# Substitutions in a minibinder against a Planococcaceae DUF2624 family protein

A tyrosine in the last helix of the target, a DUF2624 family protein from Planococcaceae, lies where the second and third helices of a 67-residue minibinder both meet its surface. The rest of the site is rich in methionine, leucine and isoleucine, with charged residues near the target's N terminus.

Target sequence: MDYTRLLLEMKKRSDEEMLKMSRAYGLDFTVEEIRQLRPLLDEISMHWILTGVPESFISKVERVLGQKRTNQLLDDYLNMRK

Starting binder sequence: SEERKEIAQDMIEFADFSMQSKSPKVREAAKAFKEFVEEYGGKNEESMDLVLFRLWLFLLAIILYNN

The predicted pose of the binder on its target:
């Protein structure tokens, strides 16, 4: 498995392409939110799935999306099954 | 096309890794992502763009929920 390749592929998408895809899923991301979330991808460690996420990272996401949207991300993701 | 299929396989392996989470909701999200990749992944560039965005959201959601 090559997590580096997946990360590189996600980073190849432009802000405008990401905005287009968010609208395709019916999400209300702004281009500014996408721009602010994109560099946070570089901070993600895949082992956080097993060990837990630093509170400082959660705070950074909350500053971009607000507490309500951040807390609902998993449920919103599960509702996107289609 | 061959590269897209390899990328889709990488996504499936990551979903399988994420199934190791102790959270039932994270495991449910990983299963849903794997099914989406199996249906849409590797077929063409447009569907790959949708799958990559879906991966981006999946990462944000499961990492934040596991805290």
């Amino acid at each position: 498995m090559d997590y580096t390749r997946l990360l590189l592929e996600m980073k190849k998408r432009s802000d405008e392409e990401m905005l287009k895809m968010s609208r395709a899923y019916g999400l209300d991301f702004t281009v500014e939110e996408i721009r602010q979330l994109r560099p946070l991808l570089d901070e993600i460690s895949m082992h956080w799935i097993l060990t837990g996420v630093p509170e400082s990272f959660i705070s950074k996401v909350e500053r971009v999306l607000g507490q309500k949207r951040t807390n609902q991300l998993l449920d919103d993701y599960l509702n996107m099954r289609k | 096309s061959e590269e897209r299929k390899e990328i889709a396989q990488d996504m499936i392996e990551f979903a399988d890794f994420s199934m190791q989470s102790k959270s039932p909701k994270v495991r449910e999200a990983a299963k849903a992502f794997k099914e989406f990749v199996e249906e849409y992944g590797g077929k063409n560039e447009e569907s790959m763009d949708l799958v990559l965005f879906r991966l981006w959201l999946f990462l944000l959601a499961i990492i934040l929920y596991n805290n």

All structures and outcomes described here are computed predictions, and none is an experimental measurement. Each mutant carries one binder substitution and is compared with the current lead, the best design so far, beginning with the starting sequence.

## Phe17Tyr

Phe17Tyr, in binder helix 1, is predicted to be neutral and is not kept. Like the phenylalanine, the tyrosine rests against target Ile49 and Leu50. It also touches target Met46 and hydrogen bonds to its backbone, but these additions bring no evident advantage.

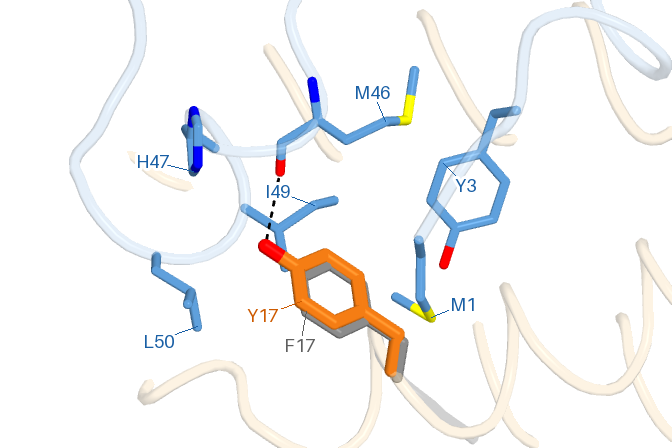
Phe17Tyr is shown with the old side chain in gray, the new one in orange and target residues, including Met46, Ile49 and Leu50, in blue. Dashes in these pictures mark polar contacts in a single prediction; only those that persist from model to model count as bonds in the text.

## Leu64Lys

In helix 3, Leu64Lys is predicted to be harmless, and the current lead stays. The leucine contacts target Ile58, Val61 and Thr70, whereas the lysine lies against target Leu74 and hydrogen bonds to target Asn71. Its long aliphatic stem and polar tip may compensate for the hydrophobic contacts given up.

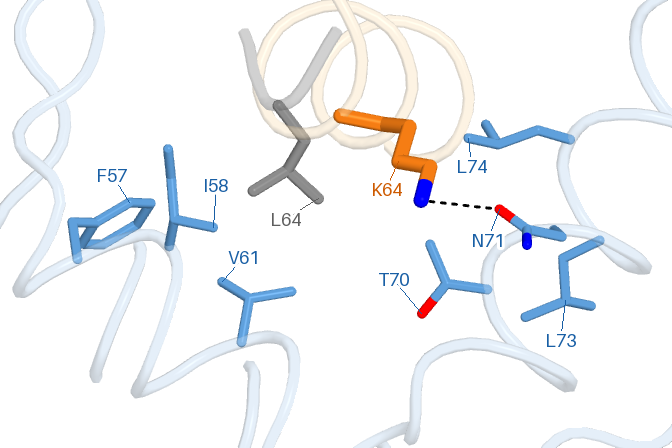
Leu64Lys is shown with target Ile58, Val61, Thr70, Asn71 and Leu74.

## Leu59Pro

The prediction for Leu59Pro is neutral, so it is not carried forward. The leucine's contact with target Met10 gives way to glancing approaches to target Tyr3 and Ile44. Proline usually destabilizes a helix, and the contacts do not explain why helix 3 tolerates it here.

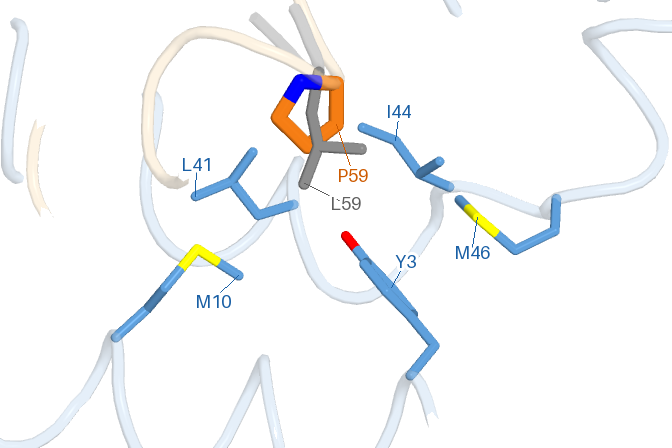
Leu59Pro appears beside target Tyr3, Met10 and Ile44.

## Arg54Pro

Arg54Pro, also in helix 3, is predicted to be harmless without improving on the current lead. The arginine lies along target Tyr25, Tyr77 and Met80, of which proline retains only Tyr25. Binder Ala32 now reaches target Tyr77, which may offset part of the loss.

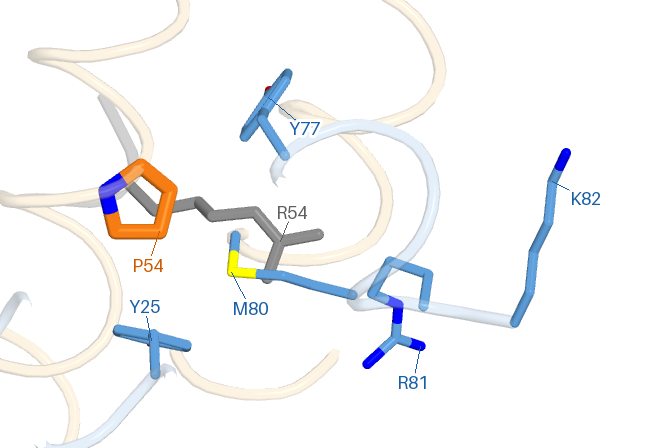
Arg54Pro is drawn with target Tyr25, Tyr77 and Met80.

## Phe53Leu

Phe53Leu has a neutral predicted effect and is set aside. From helix 3, the phenylalanine reaches target Met18, Met21, Ser22, Tyr25, Leu27 and Phe29. Leucine keeps target Met21, Ser22 and Tyr25, while binder Trp56 picks up target Phe29. A smaller hydrophobic side chain thus seems adequate for this pocket.

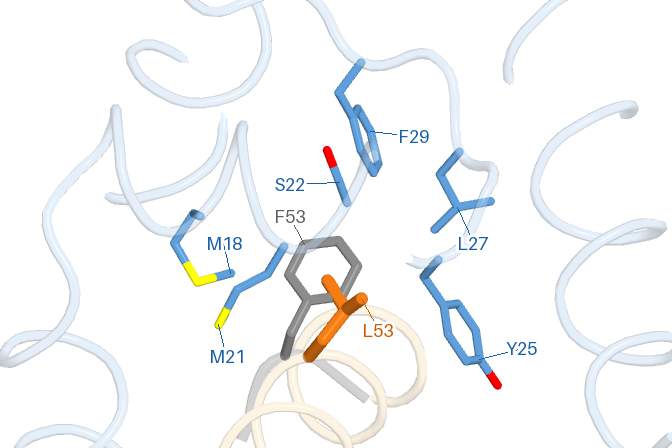
Phe53Leu is shown among target Met18, Met21, Ser22, Tyr25, Leu27 and Phe29.

## Phe53Glu

At the same position, Phe53Glu is predicted to be harmful, and phenylalanine stays. The mutant cannot be placed reliably on the target, so its contacts are unknown. Since leucine is tolerated, the likely cause is the cost of burying a carboxylate in a mostly nonpolar pocket, more than the loss of the ring.

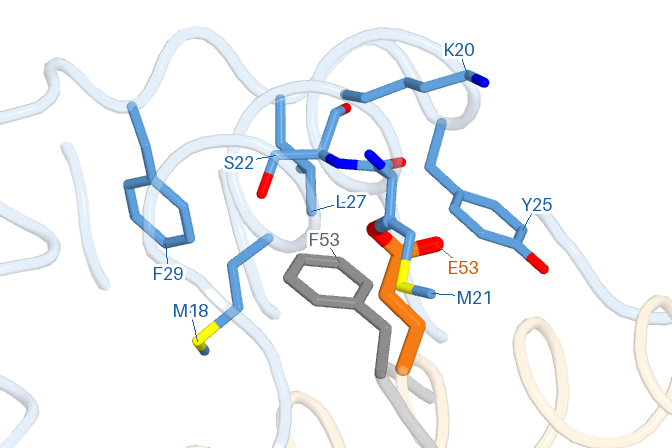
Phe53Glu is shown with target Met18, Met21, Tyr25, Leu27 and Phe29.

## Val26Glu

Val26Glu, in helix 2, is predicted to be harmful and is dropped. The valine only grazes target Leu74, yet the mutant has no dependable modelled position on the target. So slight a contact does not explain the result, although the new charge might disturb packing between the binder's own helices.

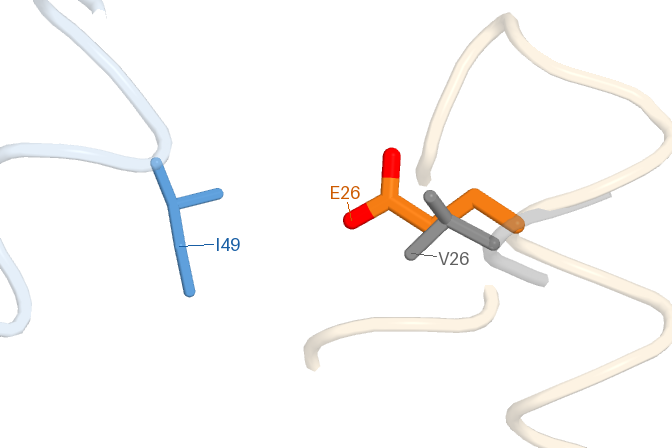
Val26Glu is drawn with target Ile49.

## Phe36Leu

Further along helix 2, Phe36Leu is predicted to be harmless, leaving the current lead in place. The phenylalanine brushes target Tyr25 and Lys82, and the leucine makes no lasting contact with the target. The ring apparently contributes little from this peripheral position.

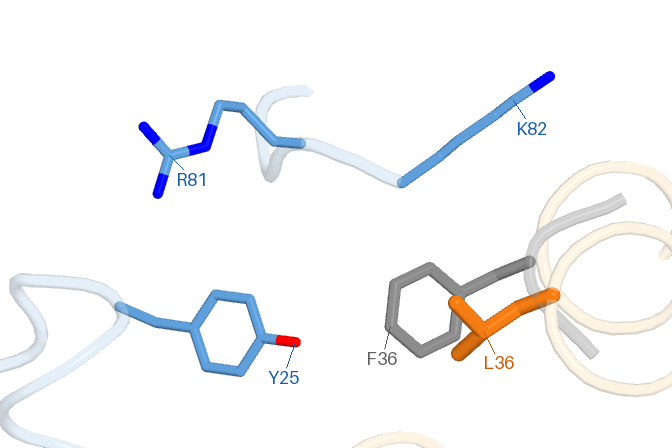
Phe36Leu appears with target Tyr25, Arg81 and Lys82.

## Ala61Ile

Ala61Ile is predicted to be strongly helpful, and this mutant becomes the current lead. The alanine in helix 3 faces target Leu73 and Leu74; isoleucine keeps both and extends to target Tyr77. The larger branched side chain probably fills hydrophobic space that a methyl group leaves open.

Nearby contacts shift as well. Binder Phe53 gains target Met80 and binder Tyr65 hydrogen bonds to the backbone of target Thr70, while the losses include the contact between binder Arg54 and target Tyr77.

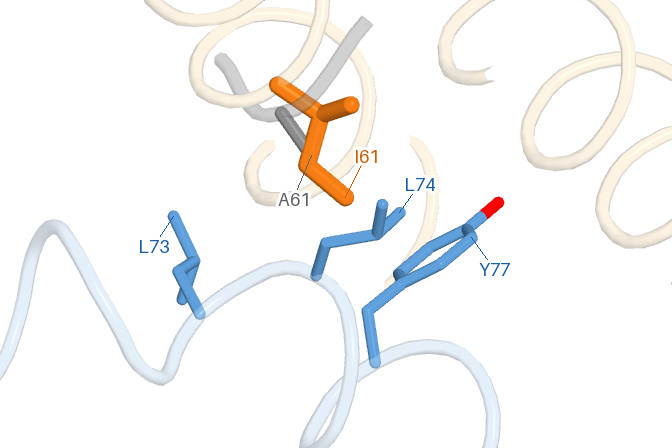
Ala61Ile is shown beside target Leu73, Leu74 and Tyr77.

## Phe58Leu

With Ile61 in place, Phe58Leu is predicted to be neutral and is not retained. The phenylalanine in helix 3 leans on target Tyr77, which the leucine scarcely reaches. Binder Ile61 also covers that tyrosine, perhaps making the ring dispensable.

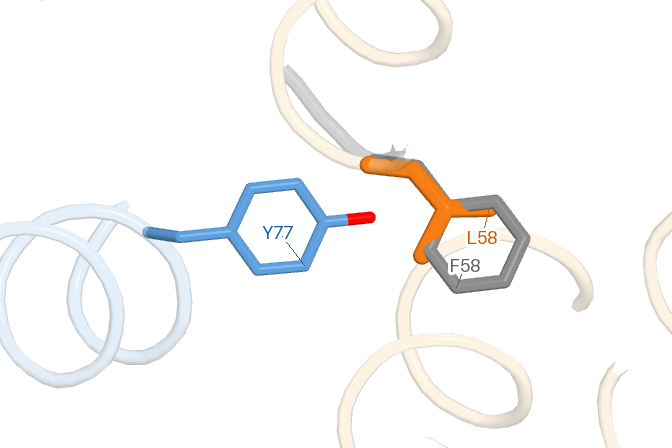
Phe58Leu is drawn with target Tyr77.

## Ala32Trp

The predicted effect of Ala32Trp is neutral, and alanine stays. In the current lead this helix 2 position touches target Arg81, and tryptophan adds target Tyr77 and Leu78. Meanwhile binder Phe53 loses target Met80 and binder Leu57 loses target Leu27, so gains at the edge may be cancelled along helix 3.

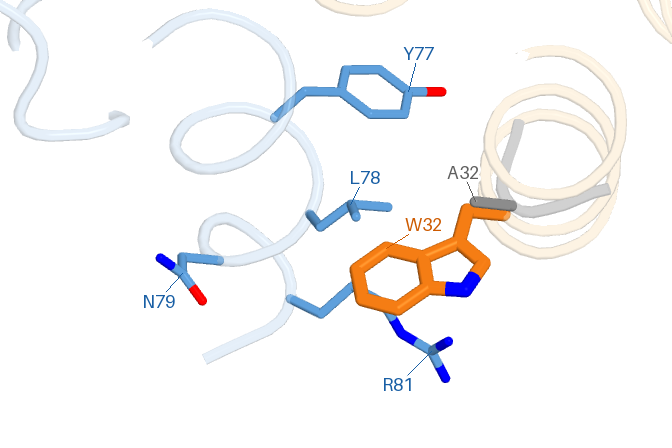
Ala32Trp appears beside target Tyr77, Leu78 and Arg81.

## Glu13Lys

Glu13Lys, a charge reversal in helix 1, is predicted to be harmless but is not adopted. The glutamate skims target Met1, and the lysine settles more closely against it. A salt bridge also appears between binder Glu45 and target Arg13. The sign of the charge at position 13 seems to matter little.

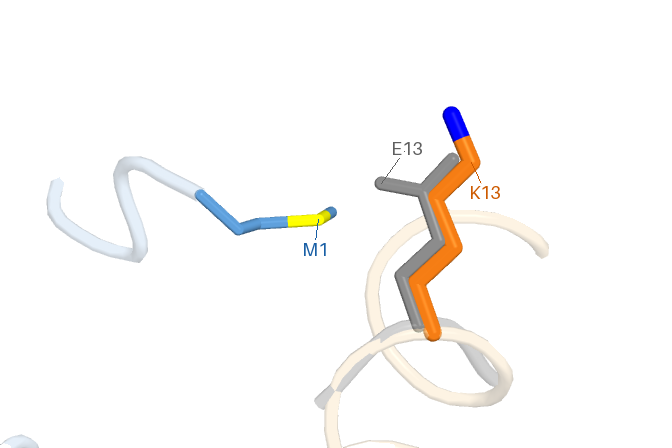
Glu13Lys is shown with target Met1.

## Arg54Met

Arg54Met is neutral in the prediction, so the current lead stands. The arginine touches target Met80 and hydrogen bonds to its backbone. Methionine gives up that bond but contacts both target Tyr77 and Met80, apparently an even exchange of polar for nonpolar interaction.

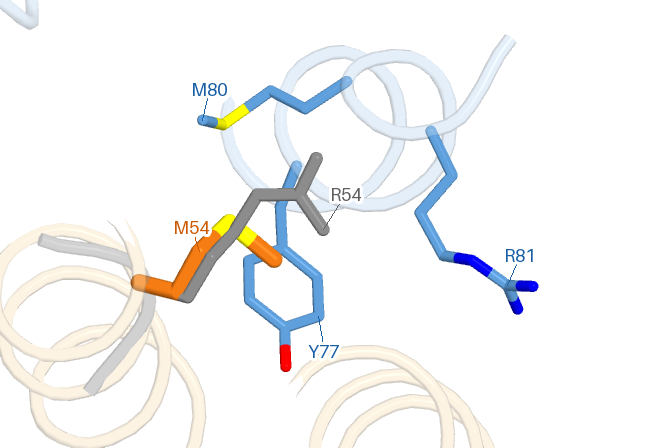
Arg54Met is drawn with target Tyr77, Met80 and Arg81.

## Leu52Gln

Leu52Gln, early in helix 3, is predicted to be harmless and is not carried forward. The leucine lies against target Glu9 and Met10, and the glutamine against target Glu9 and Arg13. This position borders charged residues, which may explain why a polar side chain serves about as well.

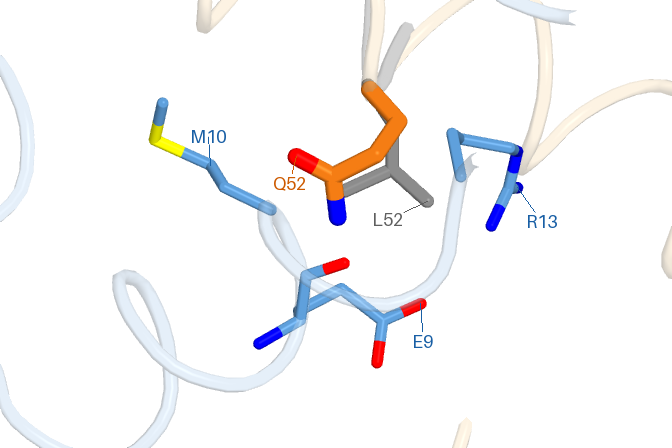
Leu52Gln appears with target Glu9, Met10 and Arg13.

## Tyr65Phe

Tyr65Phe is predicted to be helpful and joins Ala61Ile in the current lead. At the end of helix 3, either ring rests on target Leu74, but the hydrogen bond to the backbone of target Thr70 disappears. Elsewhere, binder Tyr40 gains target Lys82, and binder Arg54 loses its bond to the backbone of target Met80.

A hydroxyl must shed water to enter an interface. One interpretation is that the tyrosine's hydrogen bond does not repay that cost, so a wholly nonpolar ring suits this spot better.

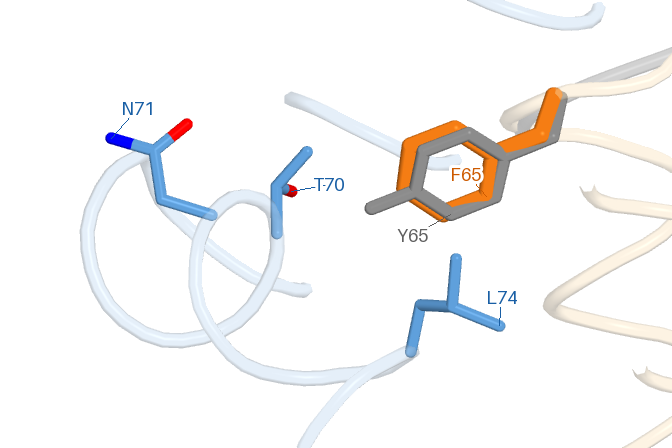
Tyr65Phe is shown beside target Thr70, Asn71 and Leu74.

## Phe14Leu

In helix 1, Phe14Leu is predicted to be neutral, and the current lead is unchanged. The phenylalanine contacts target Tyr3, Met46 and Ile49; leucine holds the first two and falls short of Ile49. The remaining hydrophobic contact appears sufficient.

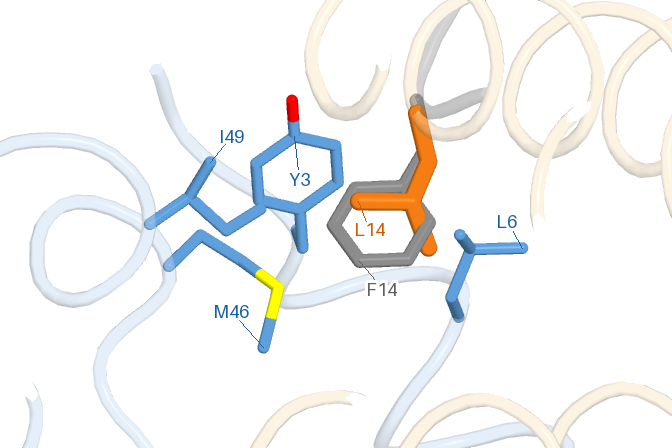
Phe14Leu is drawn with target Tyr3, Leu6, Met46 and Ile49.

## Phe17Pro

Phe17Pro is predicted to be severely harmful and is rejected. The phenylalanine nestles against target Tyr3, Ile49 and Leu50, whereas proline has no stable contact with the target. The loss spreads, with binder Phe14 leaving target Met46 and Ile49, and binder Gln20 leaving target Leu50.

Proline removes the ring that tyrosine preserves at this position, and it lacks the amide hydrogen used in helical hydrogen bonding. Together these changes probably loosen this stretch of helix 1 from the target.

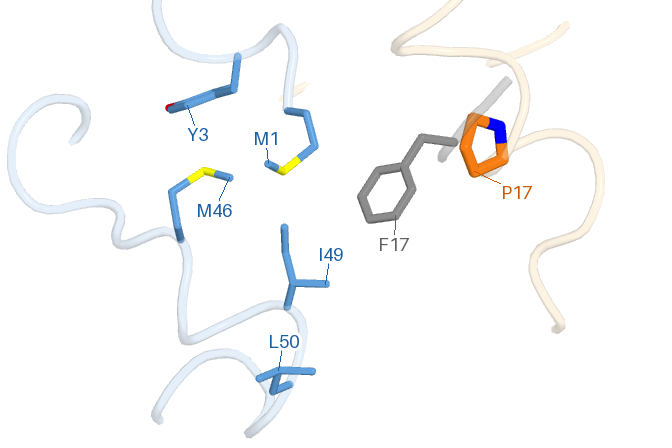
Phe17Pro appears with target Tyr3, Met46, Ile49 and Leu50.

## Met11Ala

Met11Ala, in helix 1, is predicted to be helpful and enters the current lead alongside Ala61Ile and Tyr65Phe. Both methionine and alanine touch target Leu6, so the visible gains lie elsewhere. Binder Leu55 reaches target Leu6, binder Ile63 reaches target Ile58, and binder Arg54 hydrogen bonds to the backbone of target Lys82. The smaller side chain may allow helix 3 to seat more closely.

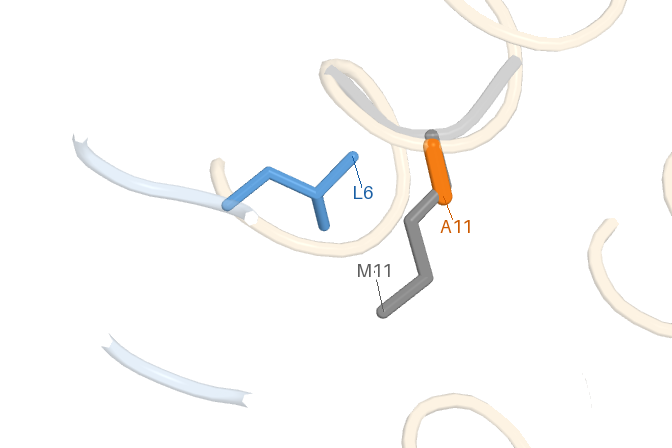
Met11Ala is shown beside target Leu6.

## Arg54Lys

Arg54Lys is predicted to be harmless and does not displace the current lead. The arginine hydrogen bonds to the backbone of target Met80 and Lys82. Lysine bonds instead to the backbone of target Tyr77 and lies against that residue and target Met80. As with proline and methionine, the result suggests that no particular contact from this position is essential.

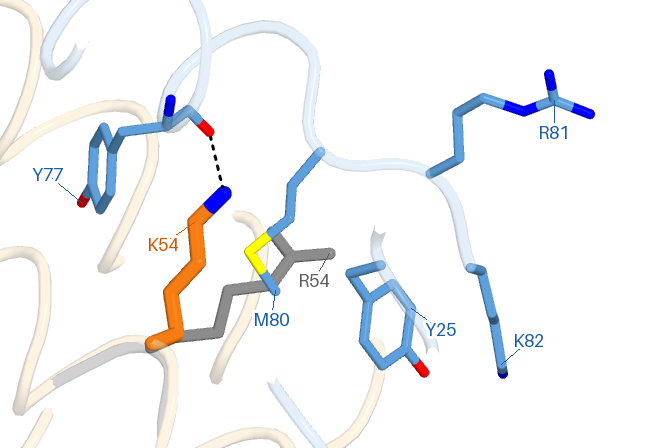
Arg54Lys is drawn with target Tyr77, Met80 and Lys82.

## The design combining Met11Ala, Ala61Ile and Tyr65Phe

The best design overall carries Met11Ala, Ala61Ile and Tyr65Phe. It is predicted to be far better than the starting binder, and its interface is modelled with confidence.

Final binder sequence: SEERKEIAQDAIEFADFSMQSKSPKVREAAKAFKEFVEEYGGKNEESMDLVLFRLWLFLLIIILFNN

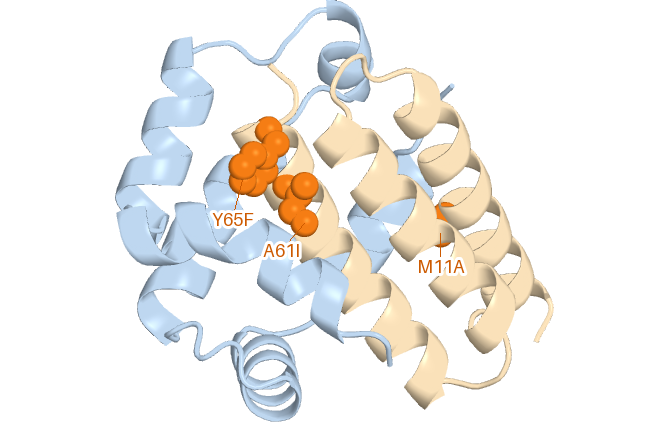
The whole final complex is shown with the target in pale blue, the binder in pale orange and the side chains that differ from the start as orange spheres.

The predictions favor a hydrophobic helix 3 as the core of the interface. Binder Phe53, Trp56 and Leu57 together cover the region around target Met10, Met18, Tyr25, Leu27 and Phe29, while binder Ile63 meets target Ile44, Phe57, Ile58 and Val61. Of these, only position 53 is varied, and it accepts phenylalanine or leucine. The largest gain comes from a branched hydrophobic side chain at binder position 61, against target Leu73, Leu74 and Tyr77. At position 65, a ring without a hydroxyl is preferred.

In helix 1, the predictions favor a small residue at position 11, a hydrophobic one at 14 and an aromatic ring at 17, facing target Ile49 and Leu50. Salt bridges flank the core, from binder Glu6 and Asp10 to target Arg5 and from binder Asp49 to target Arg13, although no mutant tests them directly. Binder positions 13, 32, 36, 52, 54, 58, 59 and 64 tolerate the substitutions tried without improving. The predictions argue against glutamate at binder positions 26 and 53, and most strongly against proline at position 17.